Researcher: The target is a YqgE/AlgH family protein from a Verrucomicrobiota bacterium: MSLLRSCSSPLALNEFNDLSLEEWQVAFNLTLVRLQGEEKFNVSGKLLLAHPSLKDPNFRRAILFISSHEENVGAFGVVINRPTHQKLADFVAEADLPGLAGVPVYEGGPVSSNELILMGFLGEGGGQPTRFQVPLSIPDAEEILREKRGFVRAFRGYAGWEAGQLEGELGQNAWLIREADAEFMGAEADPSLWLQFMKGQGPVYYLLALAPDDPSLN

The starting nanobody, numbered sequentially like the target, is: QVQLQESGGGLVQAGGSLRLSCAASGTPFSILIMGWYRQAPGKEREFVATILGDVPKKYADSVKGRFTISRDNAKNTVYLQMNSLKPEDTAVYYCAVSESSTFDSESDLDYWGQGTQVTVSS

Co-folded model of the target and the binder:
């Protein structure tokens, strides 16, 4: 029995009730590709959320902030939802940390994973953050904290994409694109944050996000 | 303080290639926005290319497809591979660093190298 009437046809609403979870994932990916196929492929300053089907252990259930992206040049970002539950002082001597000892540390990605990168979360008048800066220098991070203009996080490593690579992944629906949301940027990162984003996308994404990682366990 | 040392400039015939290097030192956090500007005689400095970590970030339209920026994170050294050189590429090339996430204008740049001369003969 055919899941789809035709490869060129969108899935009709009256057919949703007959789909298995795998068929839902296929139909959803086809719908998402169509909706995103006309979007601009520049995601600088935006969030990328790993699609529920993404299994790469570096990025499974990851939320990335993309610091820079230029079409056919490259992209740079950090995973924001993988806290180490350690502070910057656990990695750098406090004498070298002018007011930064308490900055929380996150796993930022697989590239240069032994290096630390600072990110600023800046708000007007000490409100919720509306601007984000990565990388951030030590003097700038100190100033942000001293002047109470926001908060700072540290990241071990980063994510990098070669020319064309991120555009290809976006065309394959590996990532959901979202504006950087200040409330979610401040939340402790774990699977619940990613799941909250999926719930906010609607019931189809939420269902896909709840599916087991190993379909053989169904 | 960040310190920058450029090398690799020189004289080359049109259509030729050069590779510029810029070594950076003086910071315990090694992931910086780095890049290249150039200044031809009698002209203002102009943006050439920038890189974040080892990920190219942007190129000027005049050099896209001919110039490639890269970085060796372990050596904290940025390279500019310049291919298919034209006489209009003749300029002093400056390495520059921003300690922030911006590299949009000269005023965002905190440190500059001394420059290296590139001369492309016809």
């Amino acid at each position: 029995m055919s899941l789809l009437r035709s490869c060129s046809s969108p899935l009709a609403l009256n057919e949703f009730n007959d789909l298995s979870l795998e068929e839902w994932q296929v139909a959803f990916n086809l719908t998402l590709v169509r909706l995103q196929g006309e979007e601009k492929f520049n995601v600088s300053g935006k969030l990328l959320l790993a699609h529920p089907s993404l299994k790469d252990p570096n990025f499974r259930r990851a939320i990335l902030f993309i610091s820079s992206h230029e079409e056919n040049v490259g992209a740079f970002g950090v995973v924001i939802n993988r806290p180490t539950h350690q502070k910057l002082a656990d990695f750098v001597a406090e004498a070298d940390l002018p007011g930064l000892a308490g900055v929380p540390v996150y796993e930022g990605g697989p590239v240069s994973s032994n290096e630390l990168i600072l990110m600023g979360f800046l708000g007007e008048g000490g409100g919720q953050p509306t601007r984000f800066q990565v990388p951030l220098s030590i003097p700038d991070a100190e100033e942000i904290l001293r002047e109470k203009r926001g908060f700072v996080r540290a990241f071990r490593g980063y994510a990098g994409w070669e020319a064309g690579q991120l555009e290809g992944e976006l065309g394959q629906n590996a990532w959901l694109i979202r504006e950087a949301d200040a409330e979610f940027m401040g939340a402790e990162a774990d699977p619940s944050l990613w799941l909250q984003f999926m719930k906010g996308q609607g019931p189809v994404y939420y269902l896909l996000a709840l599916a087991p990682d190993d379909p053989s366990l169904n | 303080q960040v310190q920058l040392q450029e090398s690799g400039g020189g004289l080359v015939q049109a259509g030729g290639s050069l590779r510029l290097s810029c070594a950076a030192s003086g910071t315990p956090f090694s992931i910086l926005i780095m890049g290249w500007y150039r200044q031809a005689p009698g002209k203002e400095r102009e943006f050439v290319a920038t890189i974040l970590g080892d990920v190219p970030k942007k190129y000027a339209d005049s050099v896209k497809g001919r110039f490639t920026i890269s970085r060796d994170n372990a050596k904290n050294t940025v390279y500019l591979q310049m291919n298919s050189l034209k006489p209009e590429d003749t300029a002093v090339y400056y390495c520059a660093v921003s300690e922030s996430s911006t590299f949009d204008s000269e005023s965002d740049l905190d440190y500059w190298g001394q420059g290296t001369q590139v001369t492309v003969s016809s």

Modeller: All the structures and binding effects here are computed predictions, not measurements.

Researcher: What happens to affinity when Val55Leu is introduced into the binder?

Modeller: Predicted affinity falls sharply. Val55, in CDR2, rests against target Gly74, Ala75, Phe76 and Gly160, while the leucine variant has no reliable placement. That surface is largely backbone and probably leaves little room for a longer side chain.

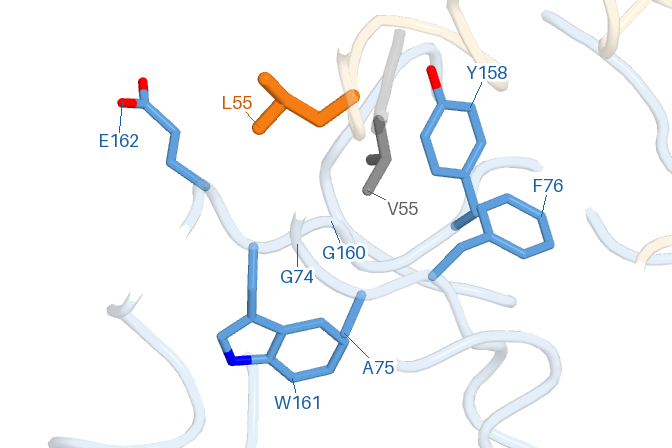
Val55Leu near target Gly74, Phe76 and Gly160, with the old side chain gray, the new one orange and target residues blue. Here and below, any dashes link polar atoms that lie close in one sampled model; the text counts only contacts that most of the models share.

Researcher: If you tried Pro28Gly, Phe29Arg, Asp54Glu and Ser100Glu together, what would you anticipate?

Modeller: A steep predicted decline, with no dependable complex. Phe29, in CDR1, lies against target Leu116 and Ile138, greasy partners ill suited to arginine. Asp54, in CDR2, hydrogen-bonds to target Tyr158, and glutamate could overreach. Either might contribute.

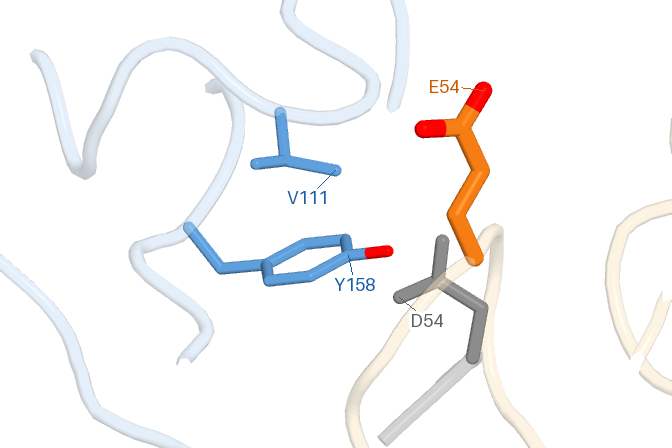
Asp54Glu beside target Val111 and Tyr158.

Researcher: Is Phe29Leu with Asp54Ile, Val55Leu and Ser100Met likely to gain or lose affinity?

Modeller: It is predicted to lose heavily, and its position is unresolved. Isoleucine's side chain cannot hydrogen-bond to target Tyr158, but Val55Leu is damaging alone, so the other substitutions are hard to judge.

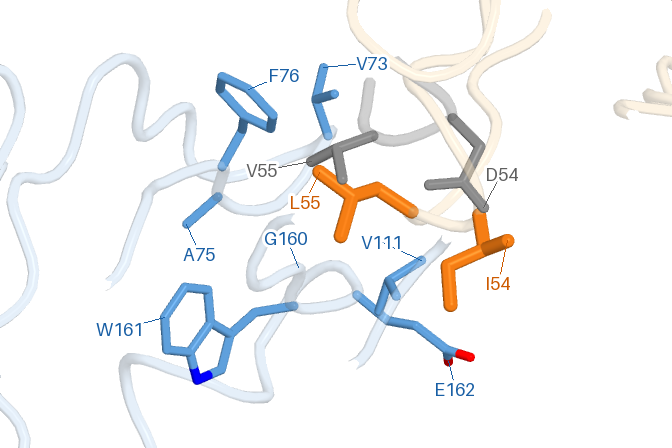
Val55Leu and Asp54Ile near target Phe76, Val111 and Gly160.

Researcher: Should Leu52Gly be considered a gain-of-binding variant?

Modeller: No, it loses much of its predicted binding. Leu52, in CDR2, touches both Phe76 and Pro135 of the target. Glycine removes that hydrophobic bridge and may loosen the loop, which could explain why no convincing complex emerges.

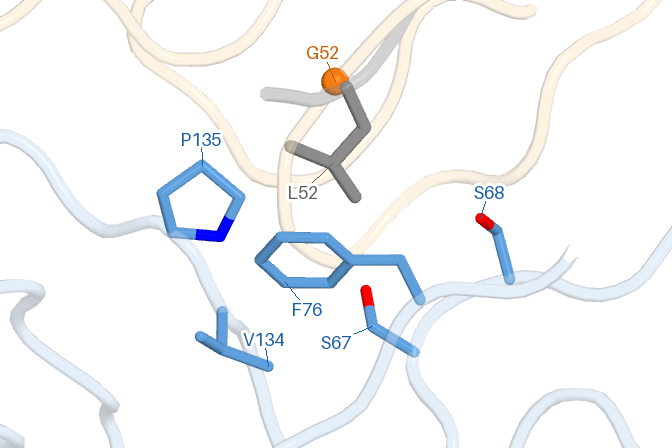
Leu52Gly laid onto the earlier pose, near target Phe76 and Pro135.

Researcher: Does Ser101Leu leave binding intact?

Modeller: No, it severely impairs predicted binding. Ser101, in CDR3, sits against target Gln133, and with leucine the docking becomes uncertain. A larger, greasy side chain may fit poorly beside that polar residue.

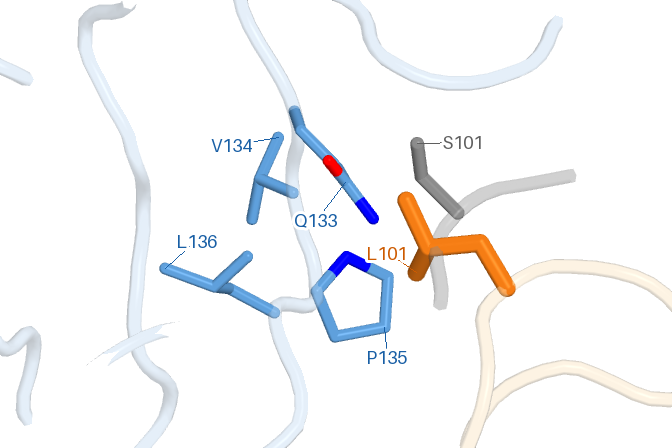
Ser101Leu beside target Gln133 and Pro135.

Researcher: How do Phe29Arg, Leu52Gln, Pro56Val and Ser101Lys together alter recognition?

Modeller: Predicted recognition worsens greatly, leaving no trustworthy arrangement. Two hydrophobic contact residues, Phe29 and Leu52, become charged or polar, and position 101 grows longer. Their effects cannot be separated.

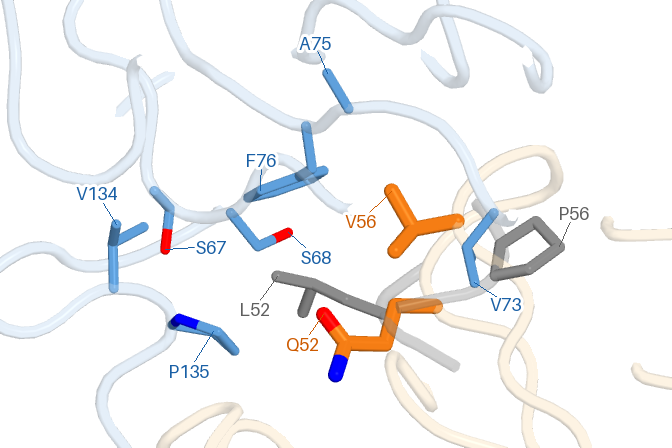
Leu52Gln and Pro56Val near target Val73, Phe76 and Pro135.

Researcher: What happens to affinity with Glu99Ser?

Modeller: Predicted affinity rises, and this variant becomes the reference. Both versions of this CDR3 residue make a backbone-to-backbone hydrogen bond with target Ser137, so that contact doesn't explain the gain. Shedding a long acidic side chain near target Asp140 may help.

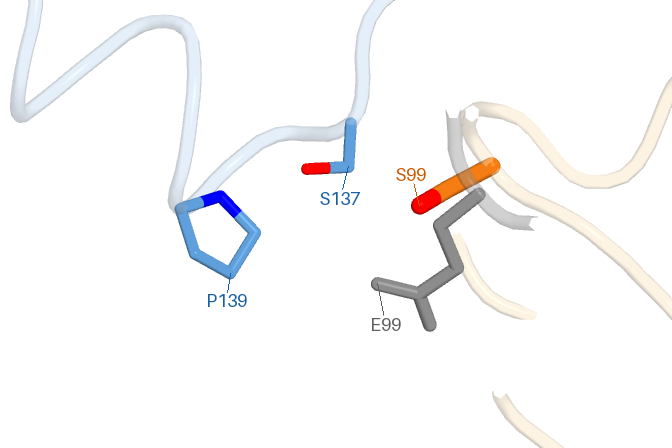
Glu99Ser beside target Ser137 and Pro139.

Researcher: What would you anticipate from Gly53Asn, Asp54Met, Tyr59Asp and Ser99Ile?

Modeller: A large predicted decline, without a settled orientation. The variant gives up the aspartate that bonds to target Tyr158 and the ring that covers target Val73. Asparagine might also crowd the spot where Gly53 skims target Phe76.

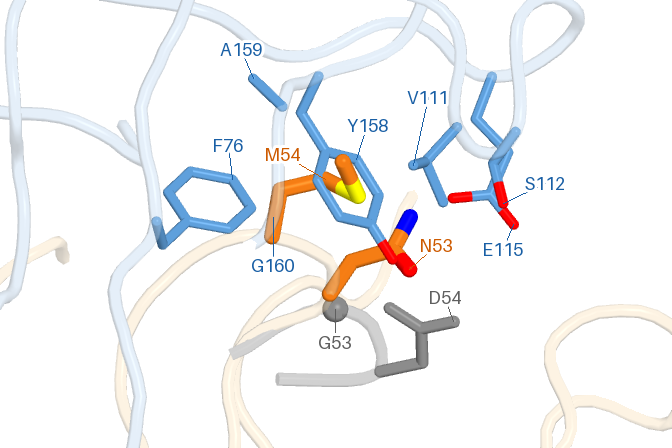
Asp54Met and Gly53Asn laid onto the earlier pose, near target Phe76 and Tyr158.

Researcher: Is Ser30Ile with Val55Met, Pro56Met and Ser99Arg likely to gain or lose affinity?

Modeller: Likely to lose, by prediction. The binder shifts: Met55 moves toward target Trp161, Met56 spreads over Val55's former site, and Ile30 reaches target Glu115, Leu116 and Ile117. Arg99 trades the backbone bond for a salt bridge with target Asp140. Meanwhile Leu52, Lys57 and Tyr59 lose target Pro135, Ser68 and Val73, respectively. The new contacts apparently don't compensate.

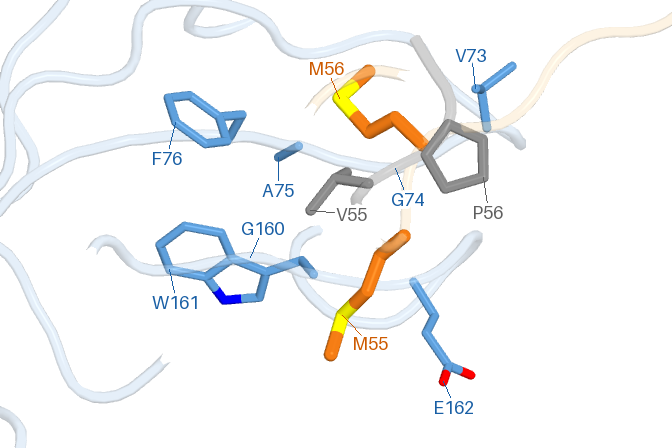
Val55Met and Pro56Met near target Val73, Phe76 and Trp161.

Researcher: Should Leu52Phe with Lys58Met, Ser99Gln and Ser101Tyr be considered a gain-of-binding variant?

Modeller: No, predicted binding drops far. In a shifted pose, Tyr101 meets target Ser68 and Pro135, while Phe52 keeps only target Phe76. The hydrogen bonds to target Tyr158 and Ser137 disappear. The two added rings may be competing for limited space.

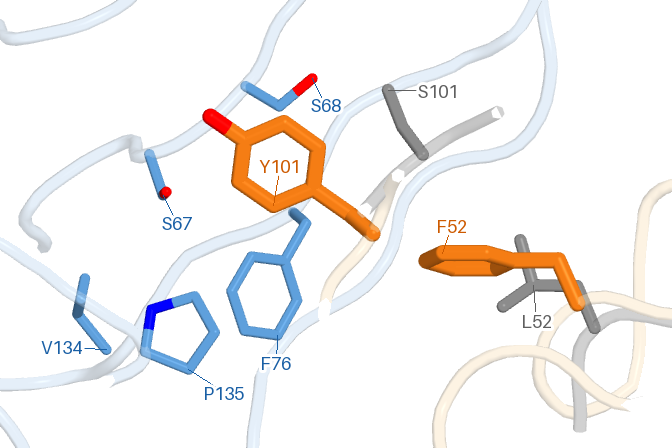
Ser101Tyr and Leu52Phe near target Phe76 and Pro135, with the old binder laid onto the new pose.

Researcher: Do Ser30Gly, Leu52Ile, Phe103Leu and Leu109Val together leave binding intact?

Modeller: Yes, they improve predicted binding, and all four join Glu99Ser in the new reference. Ile52 preserves the bridge between target Phe76 and Pro135, and Gly30 grazes target Glu115 and Leu116. Positions 103 and 109 make no lasting contact before or after. The contacts change too little to explain the gain or credit one substitution.

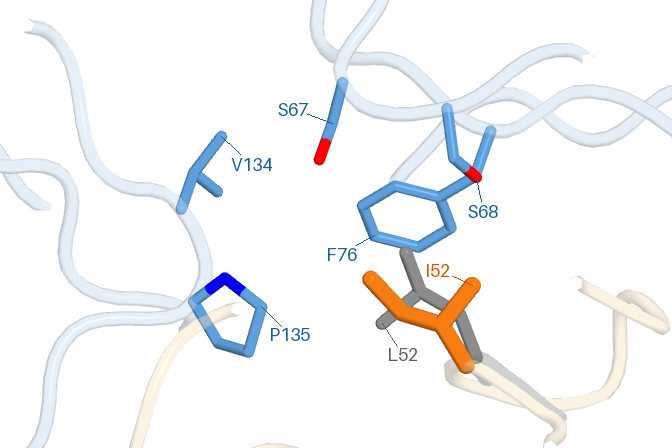
Leu52Ile near target Phe76 and Pro135.

Researcher: How does Ser100Val alter recognition?

Modeller: Predicted recognition worsens. Ser100, in CDR3, brushes target Gln133 and Pro135, whereas valine brushes Pro135 and Asp140. Such faint contacts explain little, though the loop may prefer a small residue here.

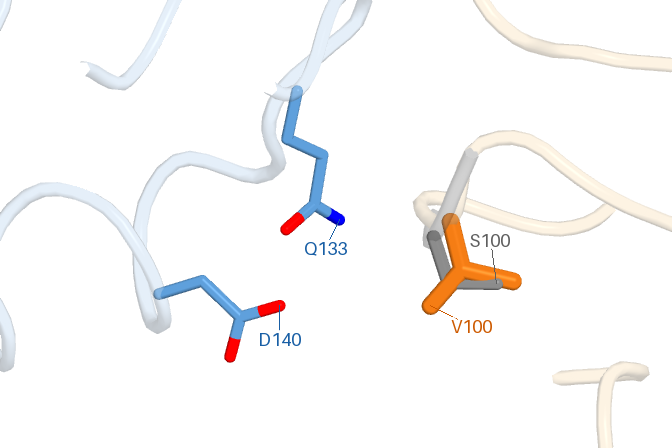
Ser100Val near target Gln133 and Asp140.

Researcher: What happens to affinity with Ile33Thr, Asp54Gln, Tyr59Trp and Ser101Pro?

Modeller: Predicted affinity falls a long way, and the binding mode is unclear. Ile33, in CDR1, leans on target Pro135, and threonine offers less hydrophobic surface. Altering the partners of target Tyr158 and Val73, or stiffening CDR3 with proline, could also matter.

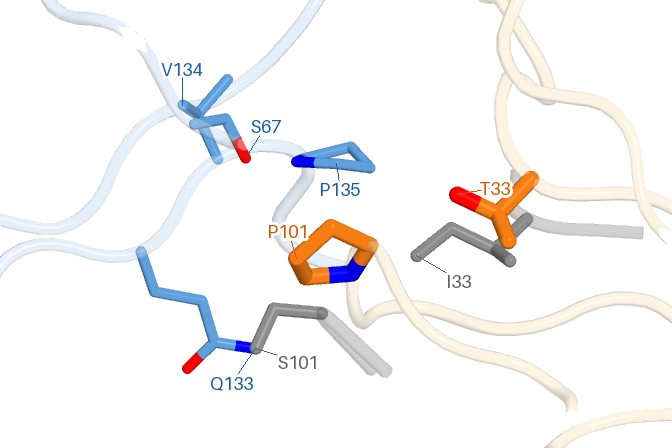
Ser101Pro and Ile33Thr near target Gln133 and Pro135.

Researcher: What would you anticipate from Pro28Asn, Asp54Glu, Pro56Glu and Ser100Thr?

Modeller: A major predicted decline, with no credible docking. Both prolines contact the target only lightly but may hold their loops in shape. Glutamate at 54 might also misalign the bonds to target Tyr158.

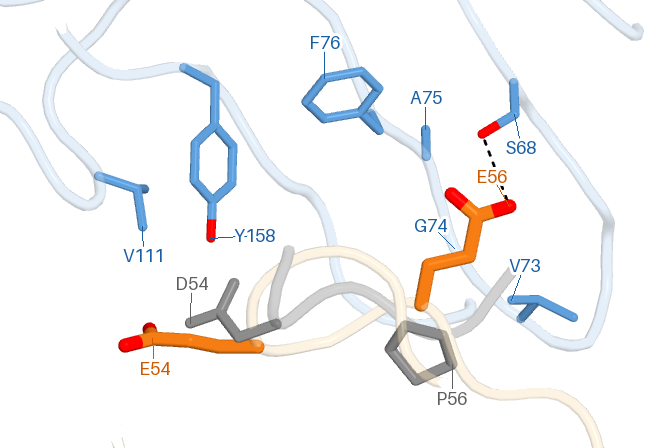
Pro56Glu and Asp54Glu near target Val73, Phe76 and Tyr158.

Researcher: Is Ile31Phe with Ile33Val, Ile52Thr and Asp54Gly likely to gain or lose affinity?

Modeller: It is predicted to lose a great deal, and cannot be placed reliably. Ile31, in CDR1, nestles among target Glu115, Ile117 and Tyr158, where a ring may not fit. Both residues touching target Pro135 shrink too, and the aspartate side chain is gone.

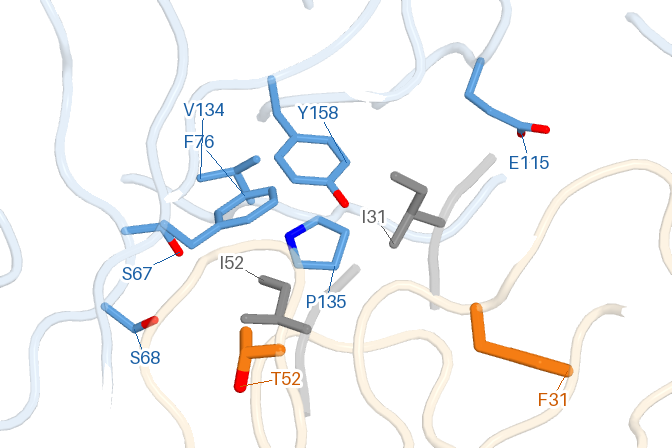
Ile31Phe and Ile52Thr laid onto the earlier pose, near target Phe76, Glu115, Pro135 and Tyr158.

Researcher: Should Ser101Thr be considered a gain-of-binding variant?

Modeller: No, predicted binding is about neutral, so the reference stays. Threonine meets target Gln133 more firmly and Leu32 reaches target Ser137, but Ser99 loses its backbone bond there. These changes may cancel out. Unlike leucine, threonine remains small and polar.

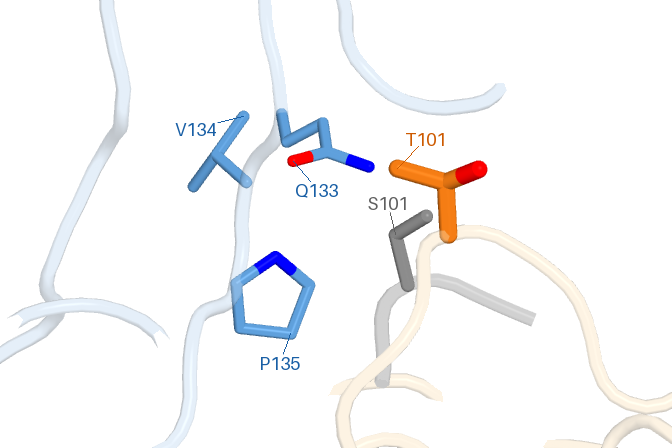
Ser101Thr beside target Gln133 and Pro135.

Researcher: Do Gly30Ser, Ile52Met, Ser99Tyr and Thr102Asp together leave binding intact?

Modeller: No, they badly impair predicted binding. Ser30 hydrogen-bonds to target Glu115, and Met52 retains target Phe76 and Pro135. However, Tyr99 lies against target Ser137 without the backbone bond, and Ile31 loses its three partners as Leu32 moves in. Those losses may outweigh the additions.

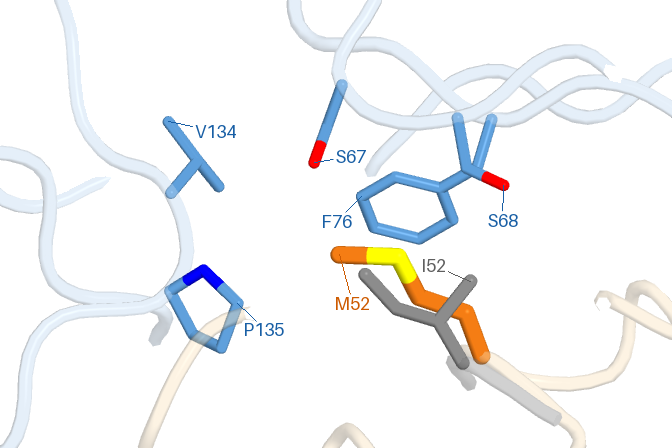
Ile52Met near target Phe76 and Pro135.

Researcher: How does Ser100Tyr alter recognition?

Modeller: Predicted recognition worsens. Tyrosine hydrogen-bonds to target Gln133 and touches target Leu136, and Leu32 picks up target Phe76, Ile117 and Pro135. Yet Ile31 again lets go of target Glu115, Ile117 and Tyr158. Extra bulk in CDR3 seems to cost a better fit in CDR1.

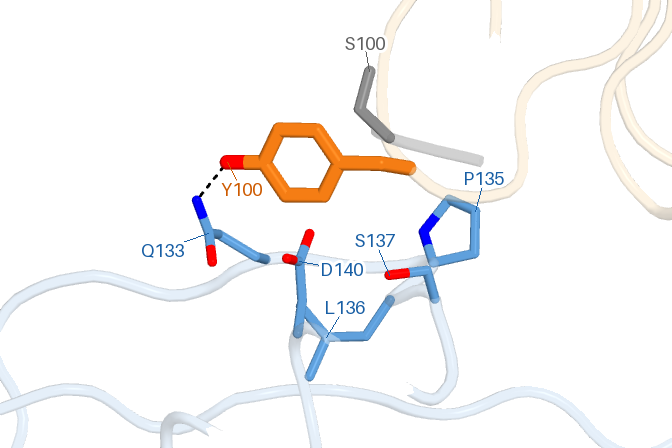
Ser100Tyr near target Gln133 and Leu136.

Researcher: Which design is best overall?

Modeller: The one carrying Ser30Gly, Leu52Ile, Glu99Ser, Phe103Leu and Leu109Val. It is predicted to bind far better than the starting nanobody, with a confidently modelled interface: QVQLQESGGGLVQAGGSLRLSCAASGTPFGILIMGWYRQAPGKEREFVATIIGDVPKKYADSVKGRFTISRDNAKNTVYLQMNSLKPEDTAVYYCAVSSSSTLDSESDVDYWGQGTQVTVSS

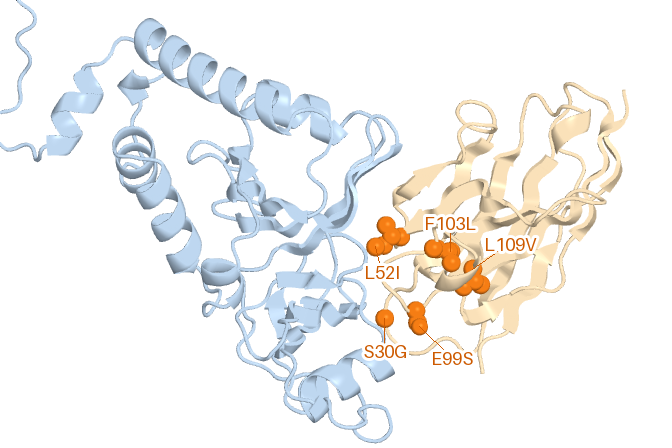
The final complex, with the target pale blue, the binder pale orange and side chains that differ from the start as orange spheres.

Researcher: What does this target want from a binder?

Modeller: The predictions favor closely fitted hydrophobic side chains. Phe29 fills a patch formed by target Val92, Leu97, Leu116, Leu118 and Ile138. Ile31 sits by target Ile117, Ile33 on target Pro135, and Tyr59 on target Val73. Position 52 suits isoleucine or leucine, spanning target Phe76 and Pro135, and position 55 suits a compact valine.

They also favor keeping the hydrogen bonds from Asp54 to target Tyr158, from framework Asn73 to target Ser112 and Tyr158, and from Ser99's backbone to target Ser137. Every variant replacing Asp54 fares much worse, though none changes it alone.

In CDR3, the modelled preference is for small polar residues at 99 to 101. Avoid bulk there, glycine at 52, leucine at 55, and new contacts that come at the expense of the existing fit.